Scientist: The target is a putative gamma-glutamylcyclotransferase from Halobacteria: MDVFVYGTLTDPERVASVVSAYEFLAEATLHGLHRVDGRYPTLAPGGTVSGRVLRTQEVEALDAYEGVETGLYVRVSVPRDTPESDAAVAVYVGDPNSLGADAEWPGRGSFPERVRRFVRENEVVVRTRE

The starting nanobody, numbered sequentially along its chain, is: QVQLVESGGGLVQPGGSLRLSCAASGFTLSNDIMSWVRQAPGEGFEWVSSILLNGRVVDGDSAKGRFTTSRDDAKNTLYLQMSNLQPEDTGVYYCATPILLRFDDPDSSWGQGTQVTVSS

Co-folded model of the target and the binder:
């Protein structure tokens, strides 16, 4: 799995504490979302955010670190600027109410439903610098 | 100066109950995410539970169905009500600002811990 990271997982020491095998592939920019700060970083609609693409097979370890089962973060798939069927990149988006972050997600339904709908209906993409 | 002080640990028999307290000074508990974390002898840290900024409590596997985390904002105190304690629950219990598996957060605050011992 390739993951766009923009918060604590941009630090190699933090990544090494979570997964046993990984590679940072590239610096990248996520278009269509921007970083907002709460207790931990998250994203909000619009703009851009700089980050890194991380590759690992240890999806469950990342999901546990981000608290996906508890609903603290949701993992979503985002296309790359170079479209291929296996080119999608995962992105973790934190629940603003749980994190105390100033972010509003449009639409109806649960936080994960609003995020997935926004990503699907808007041109949210990851662009690598190389 | 941020200070977290745990209390309420002790020796109990299997099946027993304890209520742990964590008194905070130097910051307001409701302005941060707060967690209970435990460490058995010779083991790593285990996340027990957290209370999020919206007040929602999330539990780790060891806490589900047995432990209840709560917060008293007027007393600036975090609680862990433990029930049906078993020998494998023996360890030092900390209140701390890291959530989930984020034990190495460099800006974290930790209490000194309170010992819980469950033995027959």

Colleague: All structures and effects on binding here are computed estimates, untested by experiment.

Scientist: How do p.Leu53Arg, p.Thr97Ser and p.Ile99Lys in the binder alter target recognition?

Colleague: Predicted recognition worsens sharply, leaving no reliable binding mode. Binder Leu53 in CDR2 originally rests against target Leu99, and Ile99 in CDR3 against target Tyr40 and Leu72. Charges may suit these hydrophobic contacts poorly, though the replacements can't be judged separately.

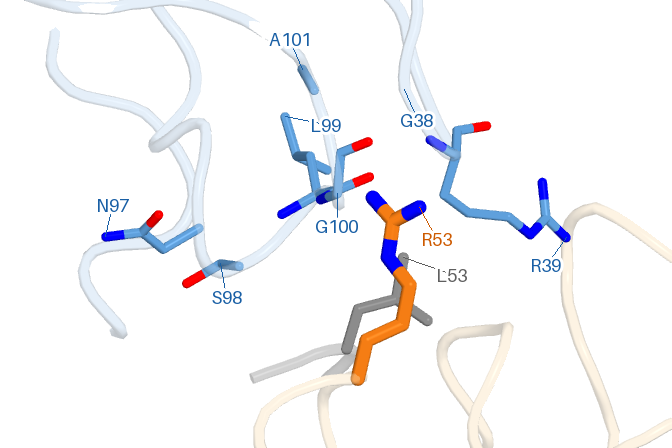
p.Leu53Arg is overlaid on the earlier pose near target Ser98 and Leu99, with the old side chain gray, the new orange and the target blue. Throughout, dashed lines are the polar contacts of just the one model drawn; the description keeps to bonds found in a majority of the models.

Scientist: Does p.Asp105Ala help or hurt?

Colleague: It hurts predicted binding badly, and no convincing complex forms. Alanine removes this CDR3 residue's salt bridge with target Arg39, suggesting that the starting design depends on the carboxylate.

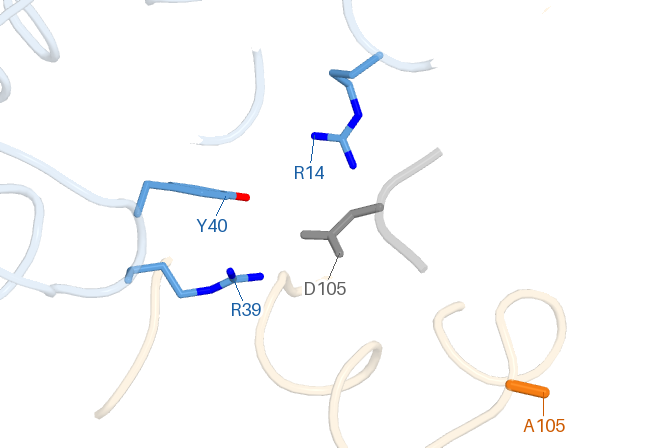
p.Asp105Ala is overlaid on the earlier pose near target Arg14, Arg39 and Tyr40.

Scientist: Are p.Leu52Phe, p.Asn54Asp and p.Leu101Gly tolerated without loss of affinity?

Colleague: Yes, predicted affinity even improves, making this the running best. In CDR2, the larger Phe52 keeps target Leu72 and Ser98 and adds Thr70, while Asp54 stays against target Asn97. Gly101 largely releases target Ala64. Broader packing may outweigh losses elsewhere, including binder Arg102's salt bridge with target Glu66.

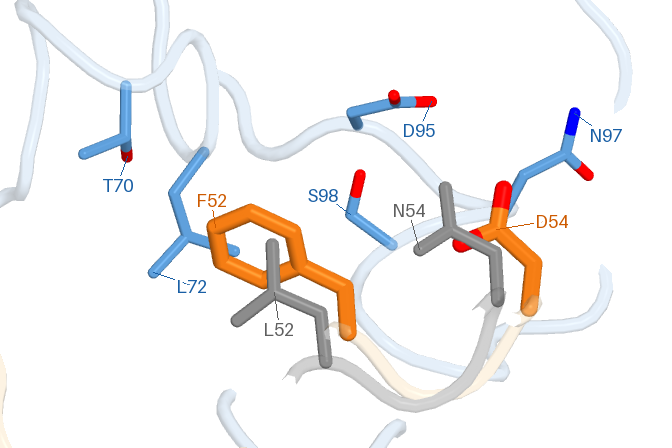
p.Leu52Phe and p.Asn54Asp appear with target Thr70, Leu72, Asn97 and Ser98.

Scientist: Are p.Asp32Glu and p.Ile99Pro neutral for binding?

Colleague: No, the pair is predicted to be beneficial and carries forward. Glu32 in CDR1 preserves the salt bridge with target Arg39. Pro99 nestles against target Tyr40 and Leu72, where isoleucine had lost steady contact, and binder Arg102 regains target Glu66. Proline may help shape CDR3.

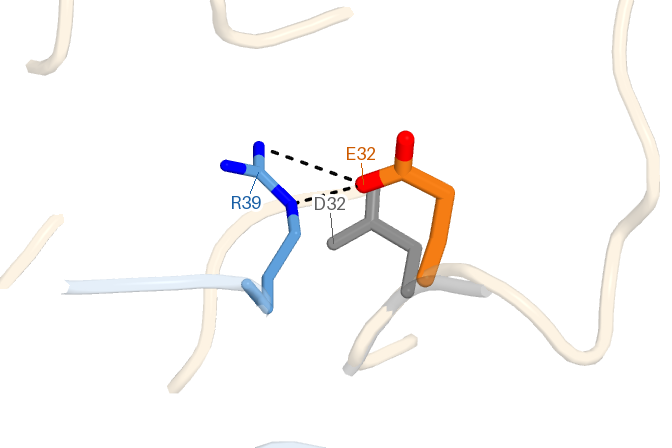
p.Asp32Glu appears beside target Arg39.

Scientist: What do p.Leu53Asp and p.Arg102Val do to recognition?

Colleague: It worsens greatly in the prediction, with no dependable pose. Aspartate puts charge where leucine meets target Arg39, Leu99 and Gly100. Valine cannot reproduce arginine's salt bridge with target Glu66 or its reach to the Tyr65 backbone. Either could be responsible.

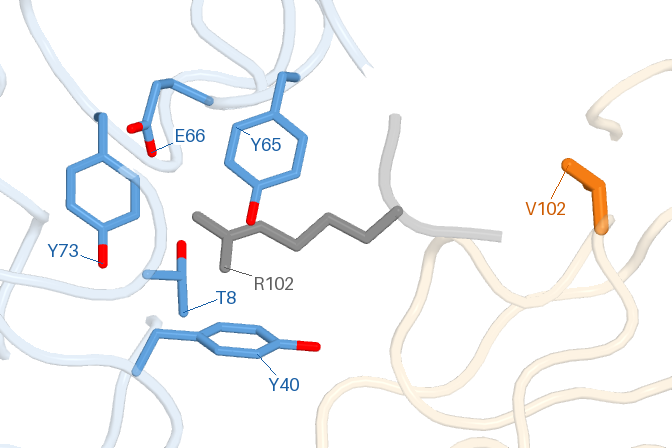
p.Arg102Val is overlaid on the earlier pose near target Tyr40, Tyr65 and Glu66.

Scientist: Do p.Leu29Ile, p.Asn31Ser and p.Leu100Ala help or hurt?

Colleague: Neither: predicted binding is about the same, so the running best stands. Binder position 29 makes no lasting contact, and 31 only grazes target Arg39, before and after. Shortening Leu100 gives up only faint contacts around target Thr70, so probably little is at stake.

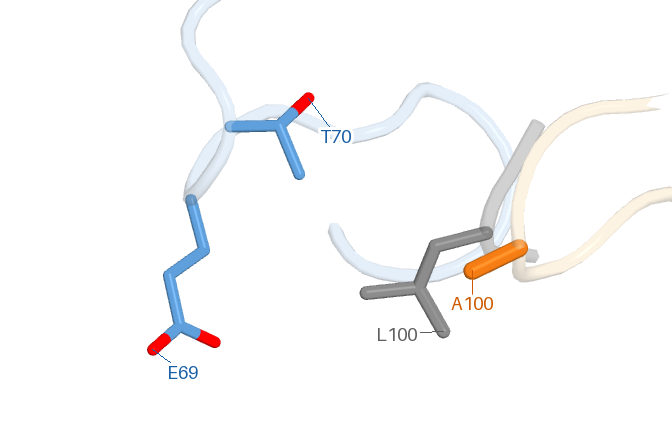
p.Leu100Ala appears with target Glu69 and Thr70.

Scientist: Does affinity survive p.Glu32Tyr, p.Asp54Leu and p.Asp105Trp?

Colleague: No, predicted affinity drops steeply, and the binder finds no clear placement. Three acids disappear: Glu32 paired with target Arg39, Asp54 against target Asn97, and Asp105 brushing target Arg14 and Tyr40. Losing charge complementarity is one plausible cause.

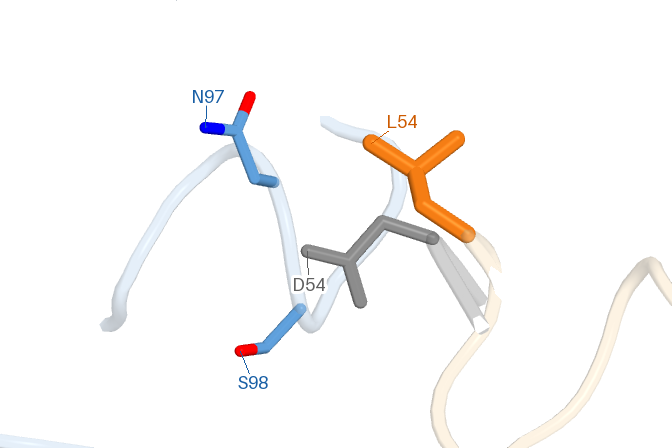
p.Asp54Leu is overlaid on the earlier pose near target Asn97 and Ser98.

Scientist: Is p.Pro98Ala a neutral change?

Colleague: No, it improves predicted binding and joins the running best. Neither residue holds a steady target contact at this CDR3 position, but binder Asp54 gains a backbone hydrogen bond with target Asn97. The benefit seems indirect, perhaps through altered loop geometry.

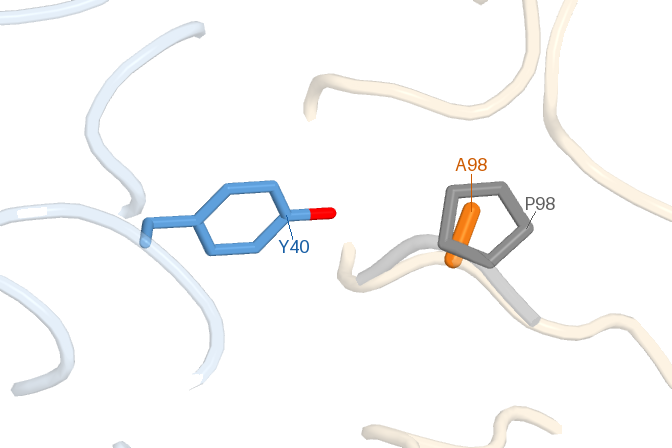
p.Pro98Ala appears near target Tyr40.

Scientist: How is recognition affected by p.Leu53Ile, p.Arg56Lys and p.Arg102Ser?

Colleague: Modelled recognition becomes far worse, without a trustworthy pose. Binder Arg56 normally hydrogen-bonds to target Ser98 and the Thr70 backbone, which lysine may struggle to bridge. Serine also abandons the salt bridge with target Glu66, and isoleucine reshapes the side chain facing target Leu99.

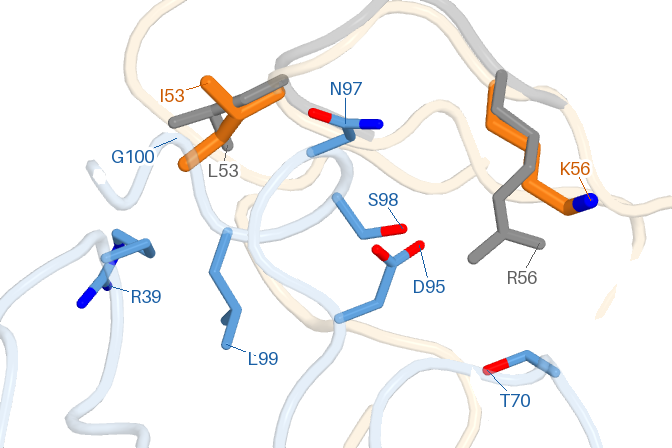
p.Arg56Lys and p.Leu53Ile are overlaid on the earlier pose near target Thr70, Ser98 and Leu99.

Scientist: Do p.Leu53Val, p.Val58Ile and p.Leu100Ala help or hurt?

Colleague: They hurt predicted binding. Val53 keeps the backbone hydrogen bond to target Ser98 but no longer reaches target Arg39. Ile58 still meets target Thr70, whereas Ala100 lets go of it. Reduced packing may explain the decline.

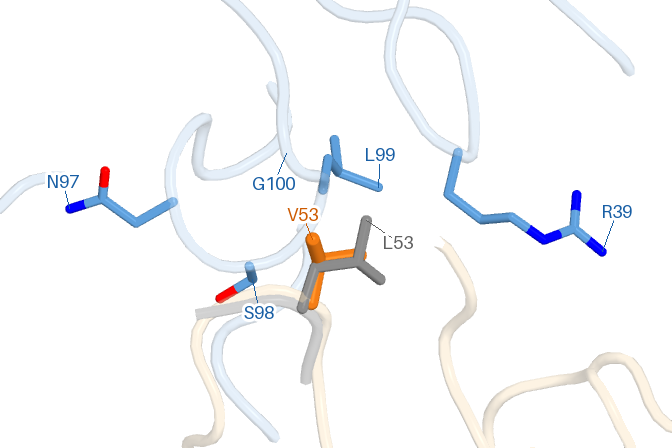
p.Leu53Val appears with target Arg39, Ser98 and Leu99.

Scientist: Can the binder take p.Leu53Gln and p.Arg56Tyr without losing affinity?

Colleague: No, the predicted loss is large, and no credible complex emerges. Glutamine brings polarity to the contact with target Leu99, while tyrosine removes the guanidinium group suited to bonding with target Thr70 and Ser98. Both could weaken CDR2's grip.

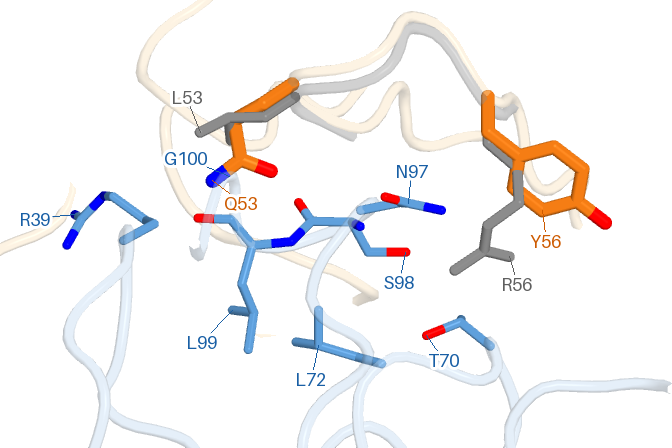
p.Arg56Tyr and p.Leu53Gln are overlaid on the earlier pose near target Thr70, Ser98 and Leu99.

Scientist: Is combining p.Leu53Glu with p.Leu100Met neutral?

Colleague: No, it is predicted to be strongly detrimental, leaving the pose uncertain. Methionine preserves hydrophobic character at the position facing target Thr70. Glutamate's charge beside target Leu99 seems the likelier problem, though it isn't tested alone.

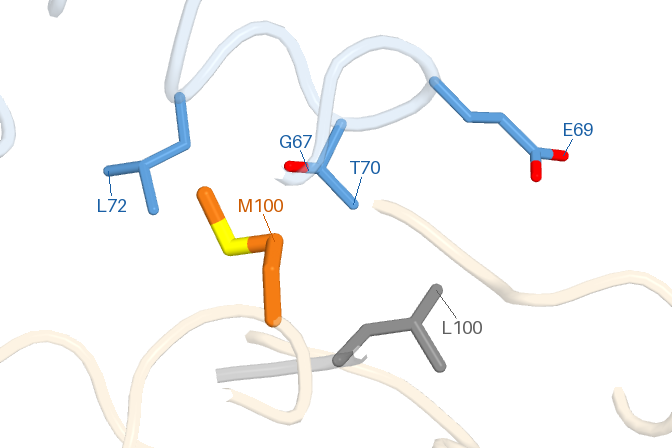
p.Leu100Met is overlaid on the earlier pose near target Thr70 and Leu72.

Scientist: How does recognition respond to p.Leu100Tyr, p.Gly101Asp and p.Arg102Lys?

Colleague: It worsens markedly in the model. Tyr100 retains target Thr70 and Asp101 presses against target Ala64, but Lys102 keeps only its packing with target Tyr65, losing the hydrogen bond, Tyr40 and Glu66. Binder Asp54 also loses its backbone bond and approaches target Asp95, where like charges may repel.

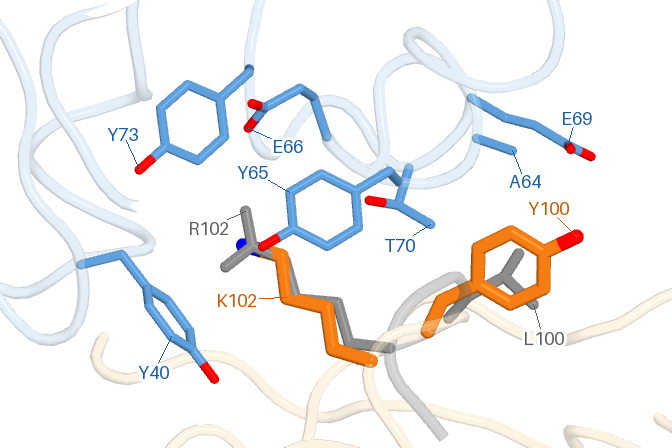
p.Arg102Lys and p.Leu100Tyr appear with target Tyr65, Glu66 and Thr70.

Scientist: Do p.Glu32Gln, p.Pro99Ile and p.Asp105Leu help or hurt?

Colleague: They hurt severely in the prediction, which settles on no firm pose. Glu32 and Asp105 pair with target Arg39 and Arg14, respectively, in the running best, and uncharged replacements cannot form those salt bridges. Isoleucine may also disturb proline's fit against target Tyr40 and Leu72.

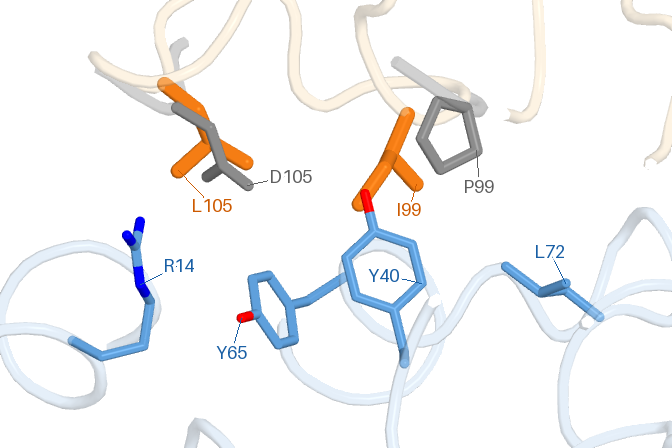
p.Asp105Leu and p.Pro99Ile are overlaid on the earlier pose near target Arg14, Tyr40 and Leu72.

Scientist: Are p.Pro99Tyr and p.Gly101Ser tolerated?

Colleague: No, predicted affinity falls despite new hydrogen bonds, from Tyr99 to target Thr70 and from Ser101 to the backbone of target Ala64 and Tyr65. Position 99 loses target Tyr40, and binder Phe52 loses target Thr70. That packing may be worth more than the new bonds.

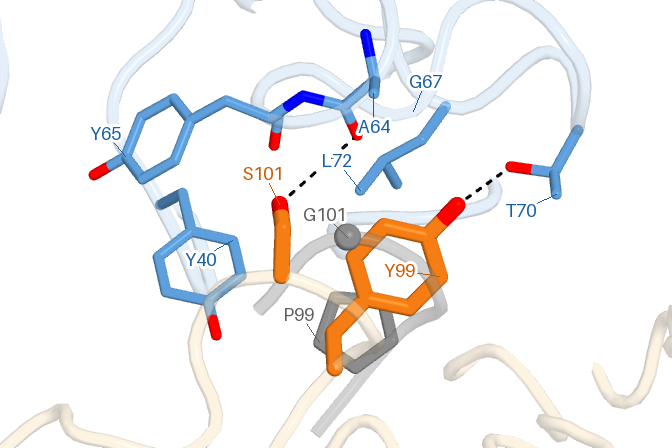
p.Pro99Tyr and p.Gly101Ser appear with target Tyr40, Ala64, Tyr65 and Thr70.

Scientist: Are p.Asp104Asn and p.Ser108Val neutral?

Colleague: No, predicted binding benefits, and both enter the running best. Neither CDR3 position steadily touches the target, before or after. However, binder Asp105 gains packing and a hydrogen bond with target Tyr65, and binder Pro106 meets target Arg14, suggesting the loop settles differently.

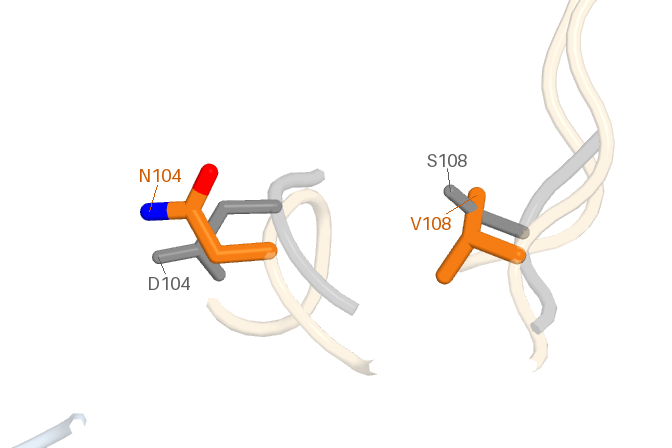
p.Asp104Asn and p.Ser108Val appear with no target residue close enough to draw.

Scientist: How do p.Asp54Tyr, p.Arg102Val and p.Asp105Tyr alter recognition?

Colleague: Predicted recognition worsens greatly. Tyr54 stays against target Asn97 but loses the backbone bond. Val102 and Tyr105 both touch target Tyr65, yet the salt bridges with target Glu66 and Arg14 vanish. Added aromatic packing apparently cannot make up for the lost polar contacts.

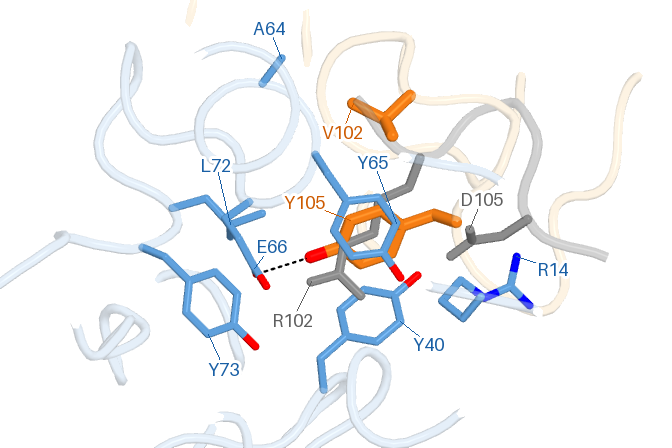
p.Asp105Tyr and p.Arg102Val appear with target Arg14, Tyr65 and Glu66.

Scientist: Do p.Ile33Gly and p.Arg102Lys help or hurt?

Colleague: They hurt predicted binding badly. Here lysine preserves arginine's contacts, including target Glu66. Glycine in CDR1 loses isoleucine's packing against target Arg39, Tyr40 and Leu72, and neighbouring contacts loosen. That points toward the missing isoleucine without isolating it.

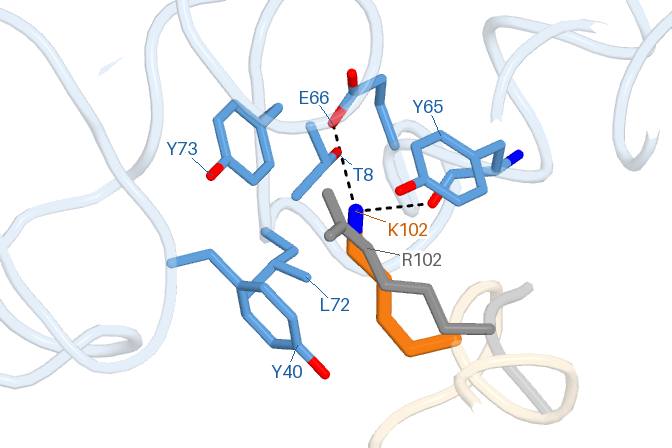
p.Arg102Lys appears with target Tyr40, Tyr65 and Glu66.

Scientist: Which design is best overall?

Colleague: The one carrying p.Asp32Glu, p.Leu52Phe, p.Asn54Asp, p.Pro98Ala, p.Ile99Pro, p.Leu101Gly, p.Asp104Asn and p.Ser108Val. It is predicted to bind far better than the start, with a confidently modelled interface.

Its sequence is: QVQLVESGGGLVQPGGSLRLSCAASGFTLSNEIMSWVRQAPGEGFEWVSSIFLDGRVVDGDSAKGRFTTSRDDAKNTLYLQMSNLQPEDTGVYYCATAPLGRFNDPDVSWGQGTQVTVSS

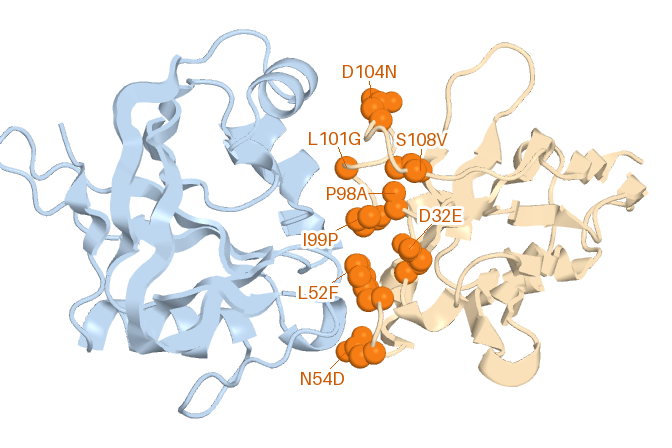
The final complex shows the target in pale blue, the binder in pale orange and changed side chains as orange spheres.

Scientist: What does this target want from a binder?

Colleague: The predictions favor a hydrophobic centre, with binder Ile33, Phe52 and Pro99 around target Leu72, and Leu53 against target Leu99. Around it they favor complementary charges: acids at binder positions 32 and 107 for target Arg39, Asp105 for target Arg14, and Arg102 for target Glu66. Binder Leu53 and Asp54 supply backbone bonds to target Ser98 and Asn97, while Arg56 bridges target Thr70 and Ser98.

They argue against removing the acid at binder position 105, and against variants that put polar or charged residues at 53, strip down 33, enlarge 99 or replace either arginine, although those latter lessons come from combined replacements. CDR3 positions without direct contact, such as 98, are worth varying, since they may improve how the rest of the binder fits.